A single tryptophan sits on a strand of the target, a DUF2187 domain-containing protein from Bacilli. The sequence shown may be one domain of that protein.

Target sequence: MAFQPHEKEVSEFVAARYIGEWISFTRNGVDVNGTIFKIMDNSVIVEISPEDAKEIGAASNMTVISHKKYRIIEA

The binder is a nanobody that starts as: ELQLVESGGGLVQAGGSLTVSCAASGDTFGIKNMGWSRQAPGKERELVAEIWGGGSTRYADTVKGRFTISRDNAKNTLYLQMNSLKPEDTAMYYCAALVWRGGRLYQHWGQGTQVTVSG

Predicted complex (target, then binder):
């Protein structure tokens, strides 16, 4: 079996993301907003408020979410 | 309709201080978060500071200890106190708000206020 080099494509959606951008997602049935802290190939690390972290039962105000599971917030 | 109007920008010497303000008017009832971002010529927009509806704040590492965000709920006004200003703080400063309206979140931006730090 020949090894195929993995070449990561950066979608137009992902290329348009920036550090500090507001996004939203749903966690444990709760709509949460946060700001992008770091952009990774398949996901972002998002910072959420301490209040939202408490509401969703998270131990940390930082969480990872797939590029497929959050949405940009409309103007 | 929500309107965000920034003011207080200007020219200031390095080491100086400046307060910029953002007055929110119109449909302000649903505001959830507010914040400041900045964009310098030729650079990407970056978060400067944010205040959540519960009062918690956060800051970019580049401004921690120098900038303070605060909000006057009675006046619907957001402030950014900027101390120990550096030439690299030169940018257009934008106010932004996340608004819960009709079961959806929207983000609104002001037109910006220019801060120029010389010297």
């Amino acid at each position: 079996m020949a090894f195929q080099p993995h070449e990561k494509e950066v979608s137009e959606f992902v290329a348009a993301r920036y550090i500090g951008e507001w996004i939203s997602f749903t966690r444990n049935g709760v709509d949460v907003n946060g700001t992008i802290f770091k952009i990774m190939d398949n996901s972002v690390i998002v910072e959420i408020s301490p209040e939202d972290a408490k509401e969703i039962g998270a131990a940390s105000n930082m969480t990872v979410i797939s590029h497929k599971k959050y949405r940009i917030i409309e103007a | 309709e929500l309107q965000l109007v920034e003011s207080g920008g200007g020219l200031v010497q390095a080491g100086g201080s400046l307060t910029v303000s953002c007055a929110a008017s119109g449909d302000t009832f649903g505001i959830k978060n507010m914040g400041w971002s900045r964009q310098a010529p030729g650079k990407e927009r970056e978060l400067v500071a944010e205040i959540w509806g519960g009062g918690s704040t956060r800051y970019a590492d580049t401004v921690k200890g120098r900038f303070t965000i605060s909000r006057d709920n009675a006046k619907n006004t957001l402030y950014l106190q900027m101390n120990s200003l550096k030439p690299e703080d030169t940018a257009m400063y934008y106010c932004a708000a996340l608004v819960w309206r009709g079961g959806r979140l929207y983000q609104h931006w002001g037109q910006g206020t220019q801060v120029t730090v010389s010297g």

Every complex described here is a model, and every outcome is a prediction drawn from those models, with nothing measured. Each candidate is compared with the parent sequence, the best design up to that point. Substitutions are always in the binder, and numbering runs sequentially along each chain, without an antibody scheme.

What happens when Arg58 to Phe in CDR2 is paired with Leu98 to Pro in CDR3? The candidate ranks worse, and the starting design is retained. Neither can be placed on the target with confidence, so contacts cannot explain the difference.

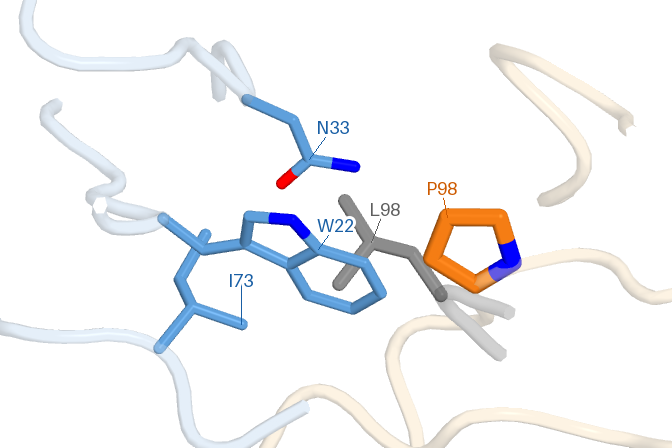
Leu98 to Pro beside target Trp22, Asn33 and Ile73, with the old side chain gray, the new one orange and target residues blue. The close-ups each come from a single predicted structure, whose polar contacts are dashed; the description keeps to bonds found in a majority of the models.

How does Glu50 to Lys, a charge reversal in CDR2, fare? It ranks far better and becomes the parent sequence. The binder now has a defined pose, with Lys50 lying against target Trp22 and Thr35, hydrogen bonding to Thr35 and forming a salt bridge with target Glu47. A positive side chain probably complements this acidic spot, where glutamate would be repelled.

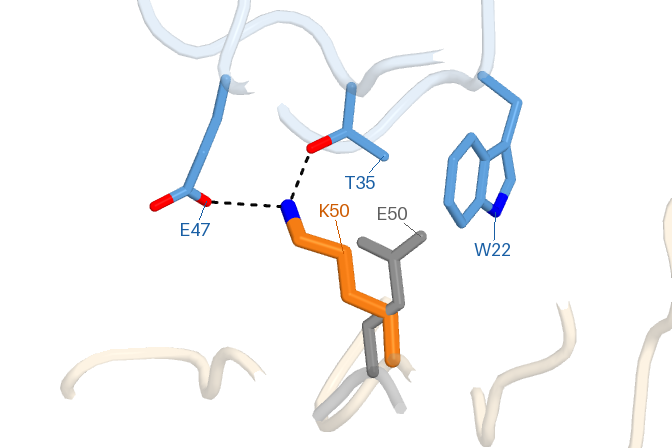
Glu50 to Lys with target Trp22, Thr35 and Glu47.

What follows from Leu98 to Trp with Tyr106 to Gly, both in CDR3? This candidate comes out far behind in the prediction and has no reliable placement. In the parent sequence, Leu98 nestles against target Trp22, Asn33 and Ile73, while Tyr106 only grazes the target's C-terminal end. Tryptophan may be too bulky, or glycine may loosen the loop.

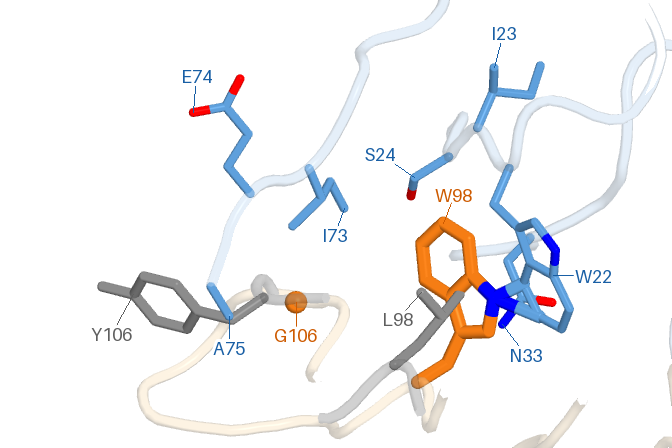
Leu98 to Trp and Tyr106 to Gly, with target residues including Trp22, Asn33 and Ile73.

Where do Tyr106 to Phe and Gln107 to Asp leave the design? It ranks far worse and adopts a different pose. The backbone hydrogen bond from Gln107 to target Glu74 gives way to one from Asp107 to target Lys8, and Phe106 rests on target Glu9. Asp107 also lies near target Asp41, a potentially unfavorable meeting of negative charges.

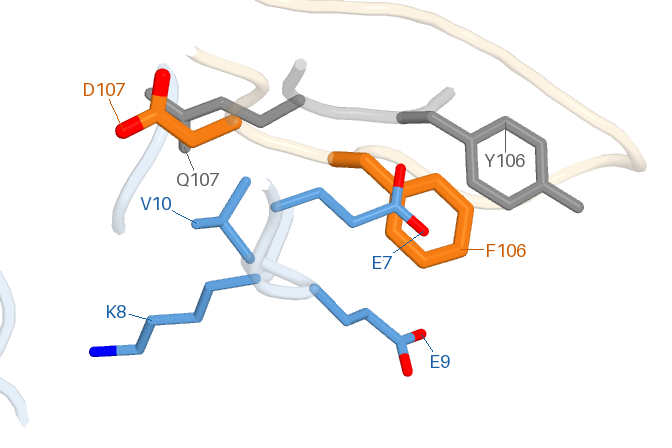
Tyr106 to Phe and Gln107 to Asp near target Glu7 through Val10, with the old binder laid onto the new pose.

What if Lys50 to Glu is combined with Trp52 to Phe in CDR2? The pair ranks far worse. Glu50 still contacts target Trp22 but gives up Thr35 and the Glu47 salt bridge. Where Trp52 spans target Trp22, Glu47, Ile48 and Ser49, the smaller phenylalanine reaches only the last two. Undoing the earlier charge reversal probably hurts, though the two effects are not separated.

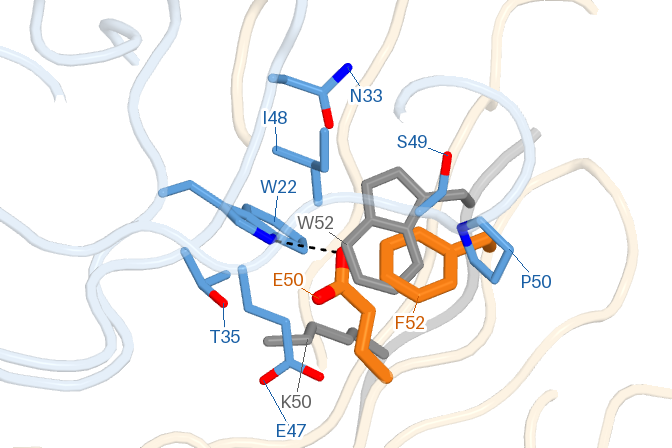
Lys50 to Glu and Trp52 to Phe amid target residues including Trp22, Thr35, Glu47 and Ile48.

How does Arg58 to Ser compare? It ranks about the same and is not carried forward. Arginine lies against target Glu47 and Pro50 and forms a salt bridge with Glu47. Serine offers a hydrogen bond to the same glutamate, which may offset what is lost.

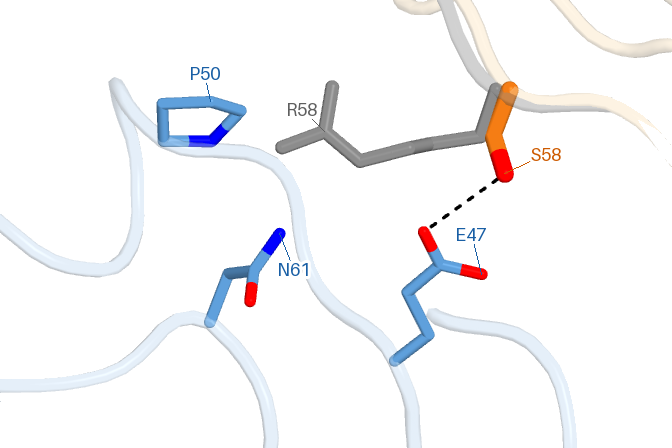
Arg58 to Ser with target Glu47, Pro50 and Asn61.

What comes of Arg58 to Glu together with Leu105 to Tyr in CDR3? The prediction puts this candidate far behind. Arg58's contacts and Leu105's packing against target Ile73 disappear, and neither replacement finds a steady partner. The pose shifts, breaking the Lys50 salt bridge and parting Trp52 from target Trp22. Repulsion between Glu58 and target Glu47 could contribute.

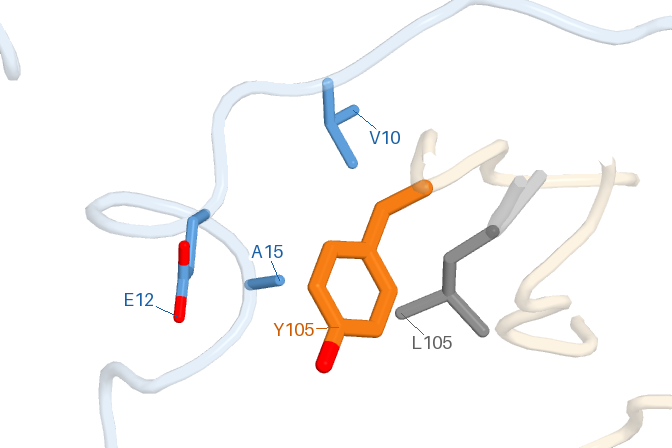
Leu105 to Tyr near target Val10, Glu12 and Ala15, with the old binder laid onto the new pose.

How do Lys50 to His and Ser56 to Val perform in CDR2? They rank far worse, leaving the pose uncertain. Histidine is shorter than lysine and mostly neutral, so it is probably a poor partner for target Glu47. Valine lacks the hydroxyl available to Ser56 for its hydrogen bond to target Glu51. Either change could matter.

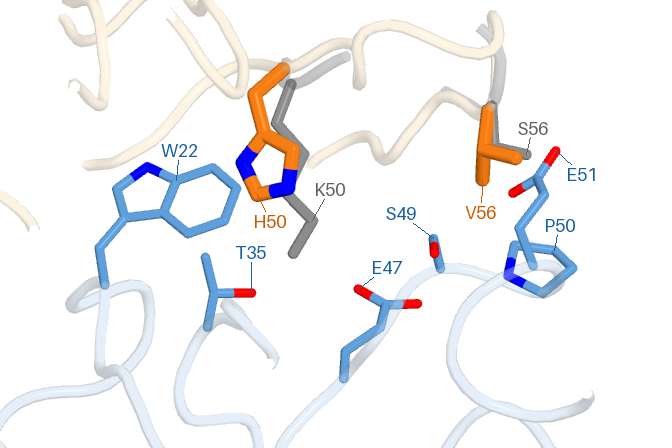
Lys50 to His and Ser56 to Val laid onto the earlier pose, near target residues including Trp22, Glu47 and Glu51.

What does Asn33 to Asp in the binder's CDR1 do? It ranks far worse. Both side chains touch target Trp22 and hydrogen bond to target Asn33, so the cause may lie elsewhere. Binder Trp52 loses target Trp22 and a hydrogen bond to the target backbone, and binder Arg58 leaves target Pro50.

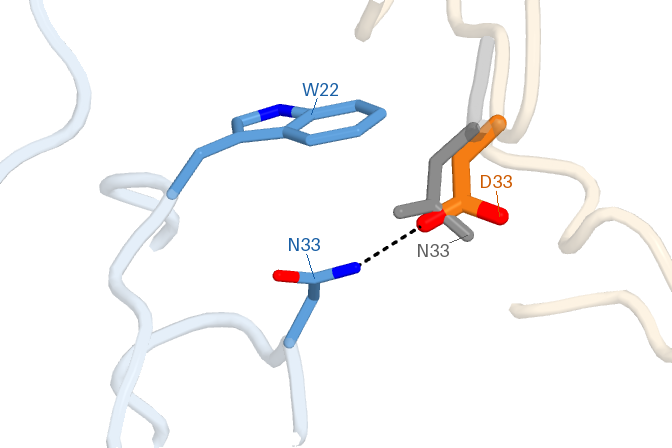
Binder Asn33 to Asp with target Trp22 and Asn33.

And Gly30 to Asn, also in CDR1? This substitution comes out far behind in the prediction, with no dependable pose. Gly30 has no steady partner on the target, so the contacts offer no explanation.

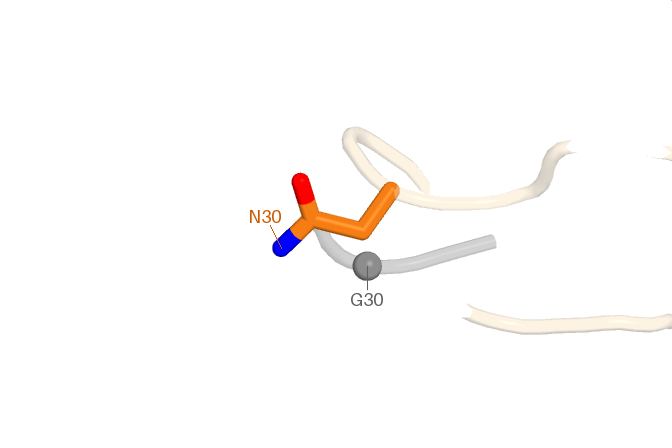
Gly30 to Asn, with no target residue close enough to draw.

What happens when Asn33 to Asp and Arg58 to Ser are made together? The candidate ranks better and becomes the parent sequence. Asp33 keeps target Trp22 and Asn33, and Ser58 hydrogen bonds to target Glu47. This time Trp52 stays on target Trp22 and adds Gly34, while binder Gln107 gains a hydrogen bond to the backbone of target Ile73. Neither substitution helps alone, so the benefit belongs to the combination, perhaps because serine leaves Trp52 room to settle.

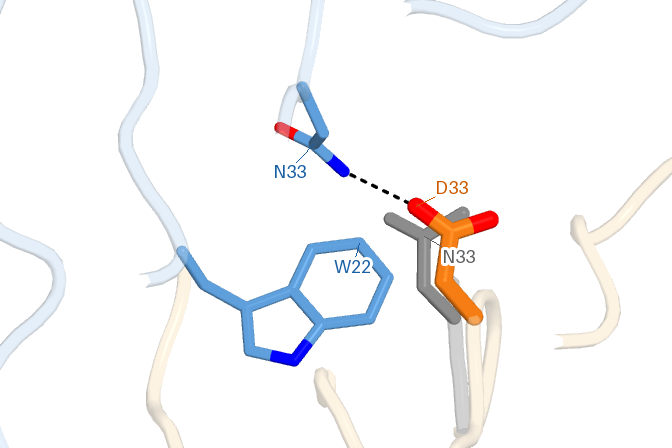
Binder Asn33 to Asp in the paired candidate, beside target Trp22 and Asn33.

How does Gly30 to Asn fare in this parent sequence? Now it comes out ahead in the prediction and is carried forward. Asn30 still makes no steady target contact. Elsewhere, binder Lys32 gains a hydrogen bond to target Asn33, Leu98 loses touch with that residue, and binder Arg104 approaches the like-charged target Arg71. The effect is probably indirect, through a loop shape that depends on the surrounding sequence.

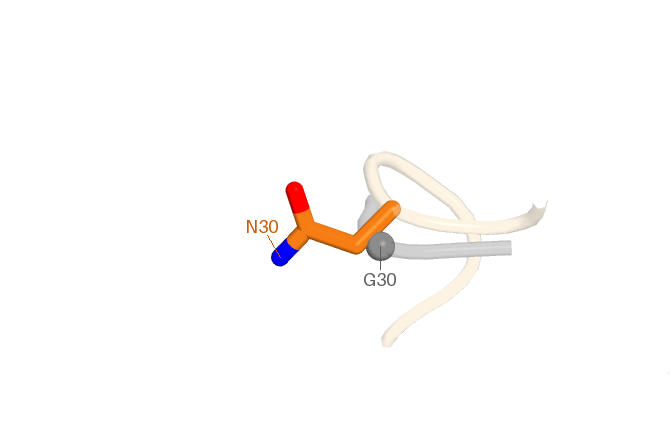
Gly30 to Asn, again with no target residue near enough to show.

What is the effect of Gly54 to Asn in CDR2? The design ranks far worse. Glycine only brushes target Glu51, whereas asparagine lies against it and forms a hydrogen bond. However, Trp52 trades target Trp22 and Gly34 for Pro50, which suggests that the added contacts come at the cost of more valuable packing.

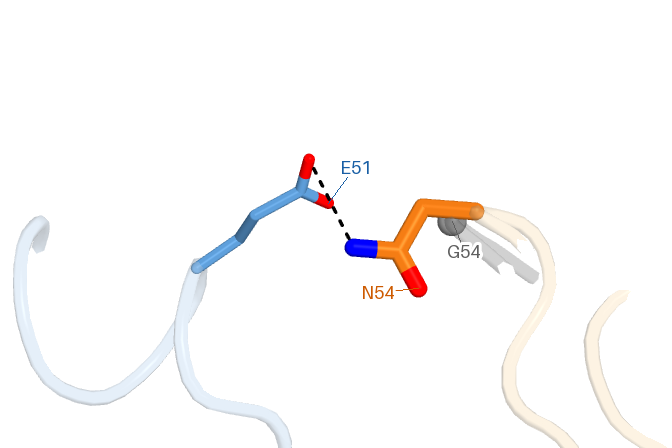
Gly54 to Asn beside target Glu51.

Where does a candidate with Trp52 to Asn and Leu105 to Tyr land? It ranks worse. Asn52 hydrogen bonds to target Glu51 but gives up the tryptophan's broad packing. Tyr105 keeps leucine's contacts with target Asn33 and Ile73 and adds a hydrogen bond to the former. Lys50 also loses its salt bridge, and the new polar contacts apparently fail to compensate.

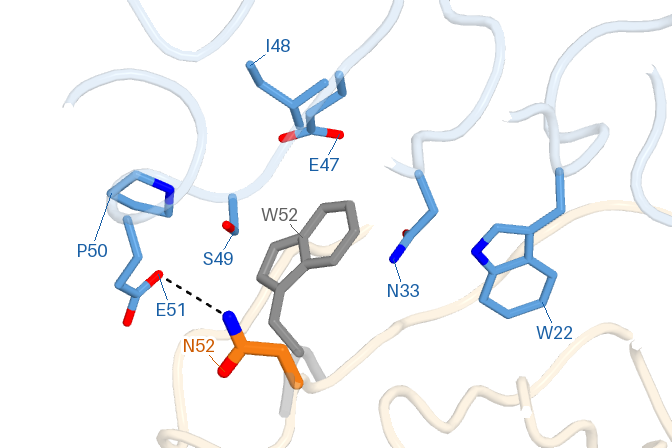
Trp52 to Asn with target Trp22, Asn33 and Glu47 through Glu51.

What about Leu105 to Asn alone? It comes out behind in the prediction. Asn105 still touches target Ile73 and replaces packing against target Asn33 with a hydrogen bond, while binder Lys32 loses its own bond to that residue. Exchanging one hydrogen bond for another may not repay the loss of leucine's nonpolar surface.

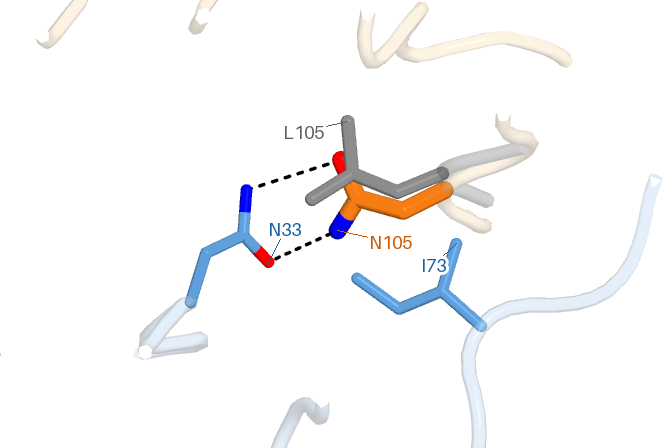
Leu105 to Asn with target Asn33 and Ile73.

How does Lys50 to Arg, which keeps the positive charge, compare? It ranks far worse. Arginine retains target Thr35 but loses Trp22 and the Glu47 salt bridge, and binder Asp33 and Trp52 also come away from Trp22. Charge alone seems insufficient, and arginine's broad, flat tip probably fits poorly where the slimmer lysine sits.

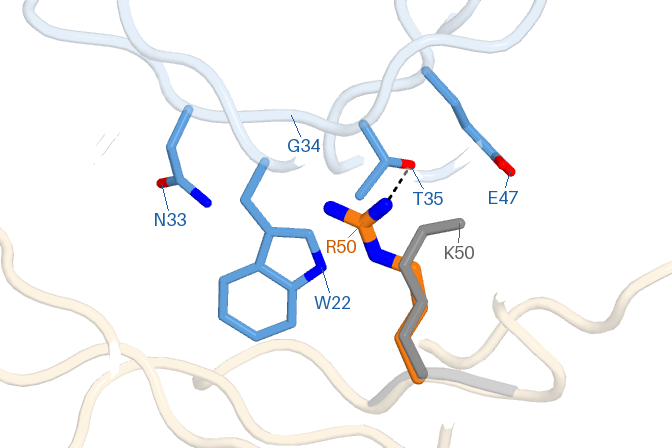
Lys50 to Arg with target Trp22, Asn33, Gly34, Thr35 and Glu47.

The best design overall carries Gly30 to Asn, Asn33 to Asp, Glu50 to Lys and Arg58 to Ser. It ranks far better than the start, and its interface is predicted with confidence.

Final sequence: ELQLVESGGGLVQAGGSLTVSCAASGDTFNIKDMGWSRQAPGKERELVAKIWGGGSTSYADTVKGRFTISRDNAKNTLYLQMNSLKPEDTAMYYCAALVWRGGRLYQHWGQGTQVTVSG

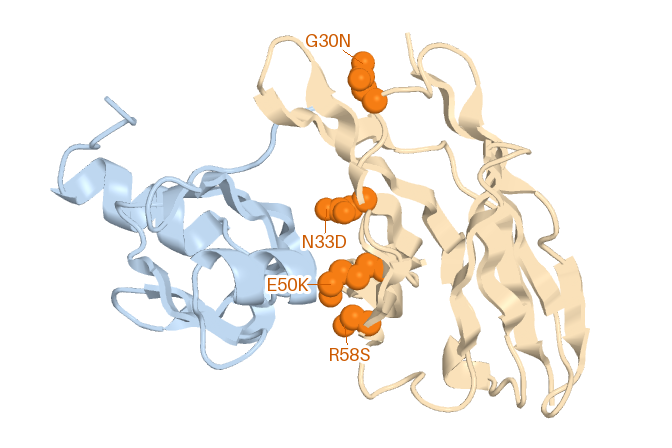
The whole final complex, with the target pale blue, the binder pale orange and side chains that differ from the start as orange spheres.

The predictions favor a binder that surrounds target Trp22 with Asp33, Lys50, Trp52 and Leu98. The clearest preference is for lysine at position 50, which also reaches target Thr35 and Glu47. A broad aromatic ring at 52 and leucine at 98 appear to suit the site, though both are only ever replaced alongside another substitution. Around this center, Leu105 covers target Asn33 and Ile73, framework Leu47 rests on target Gly20 and Thr35, and Gln107 hydrogen bonds to the target backbone at Ile73 and Glu74.

Some preferences are conditional: Asp33 is favored when paired with the small, polar Ser58, and Asn30 once both are present. The predictions disfavor glutamate or arginine at 50 and asparagine at 54 or 105. They also weigh against changes that pull binder Trp52 off target Trp22, even when those changes add hydrogen bonds.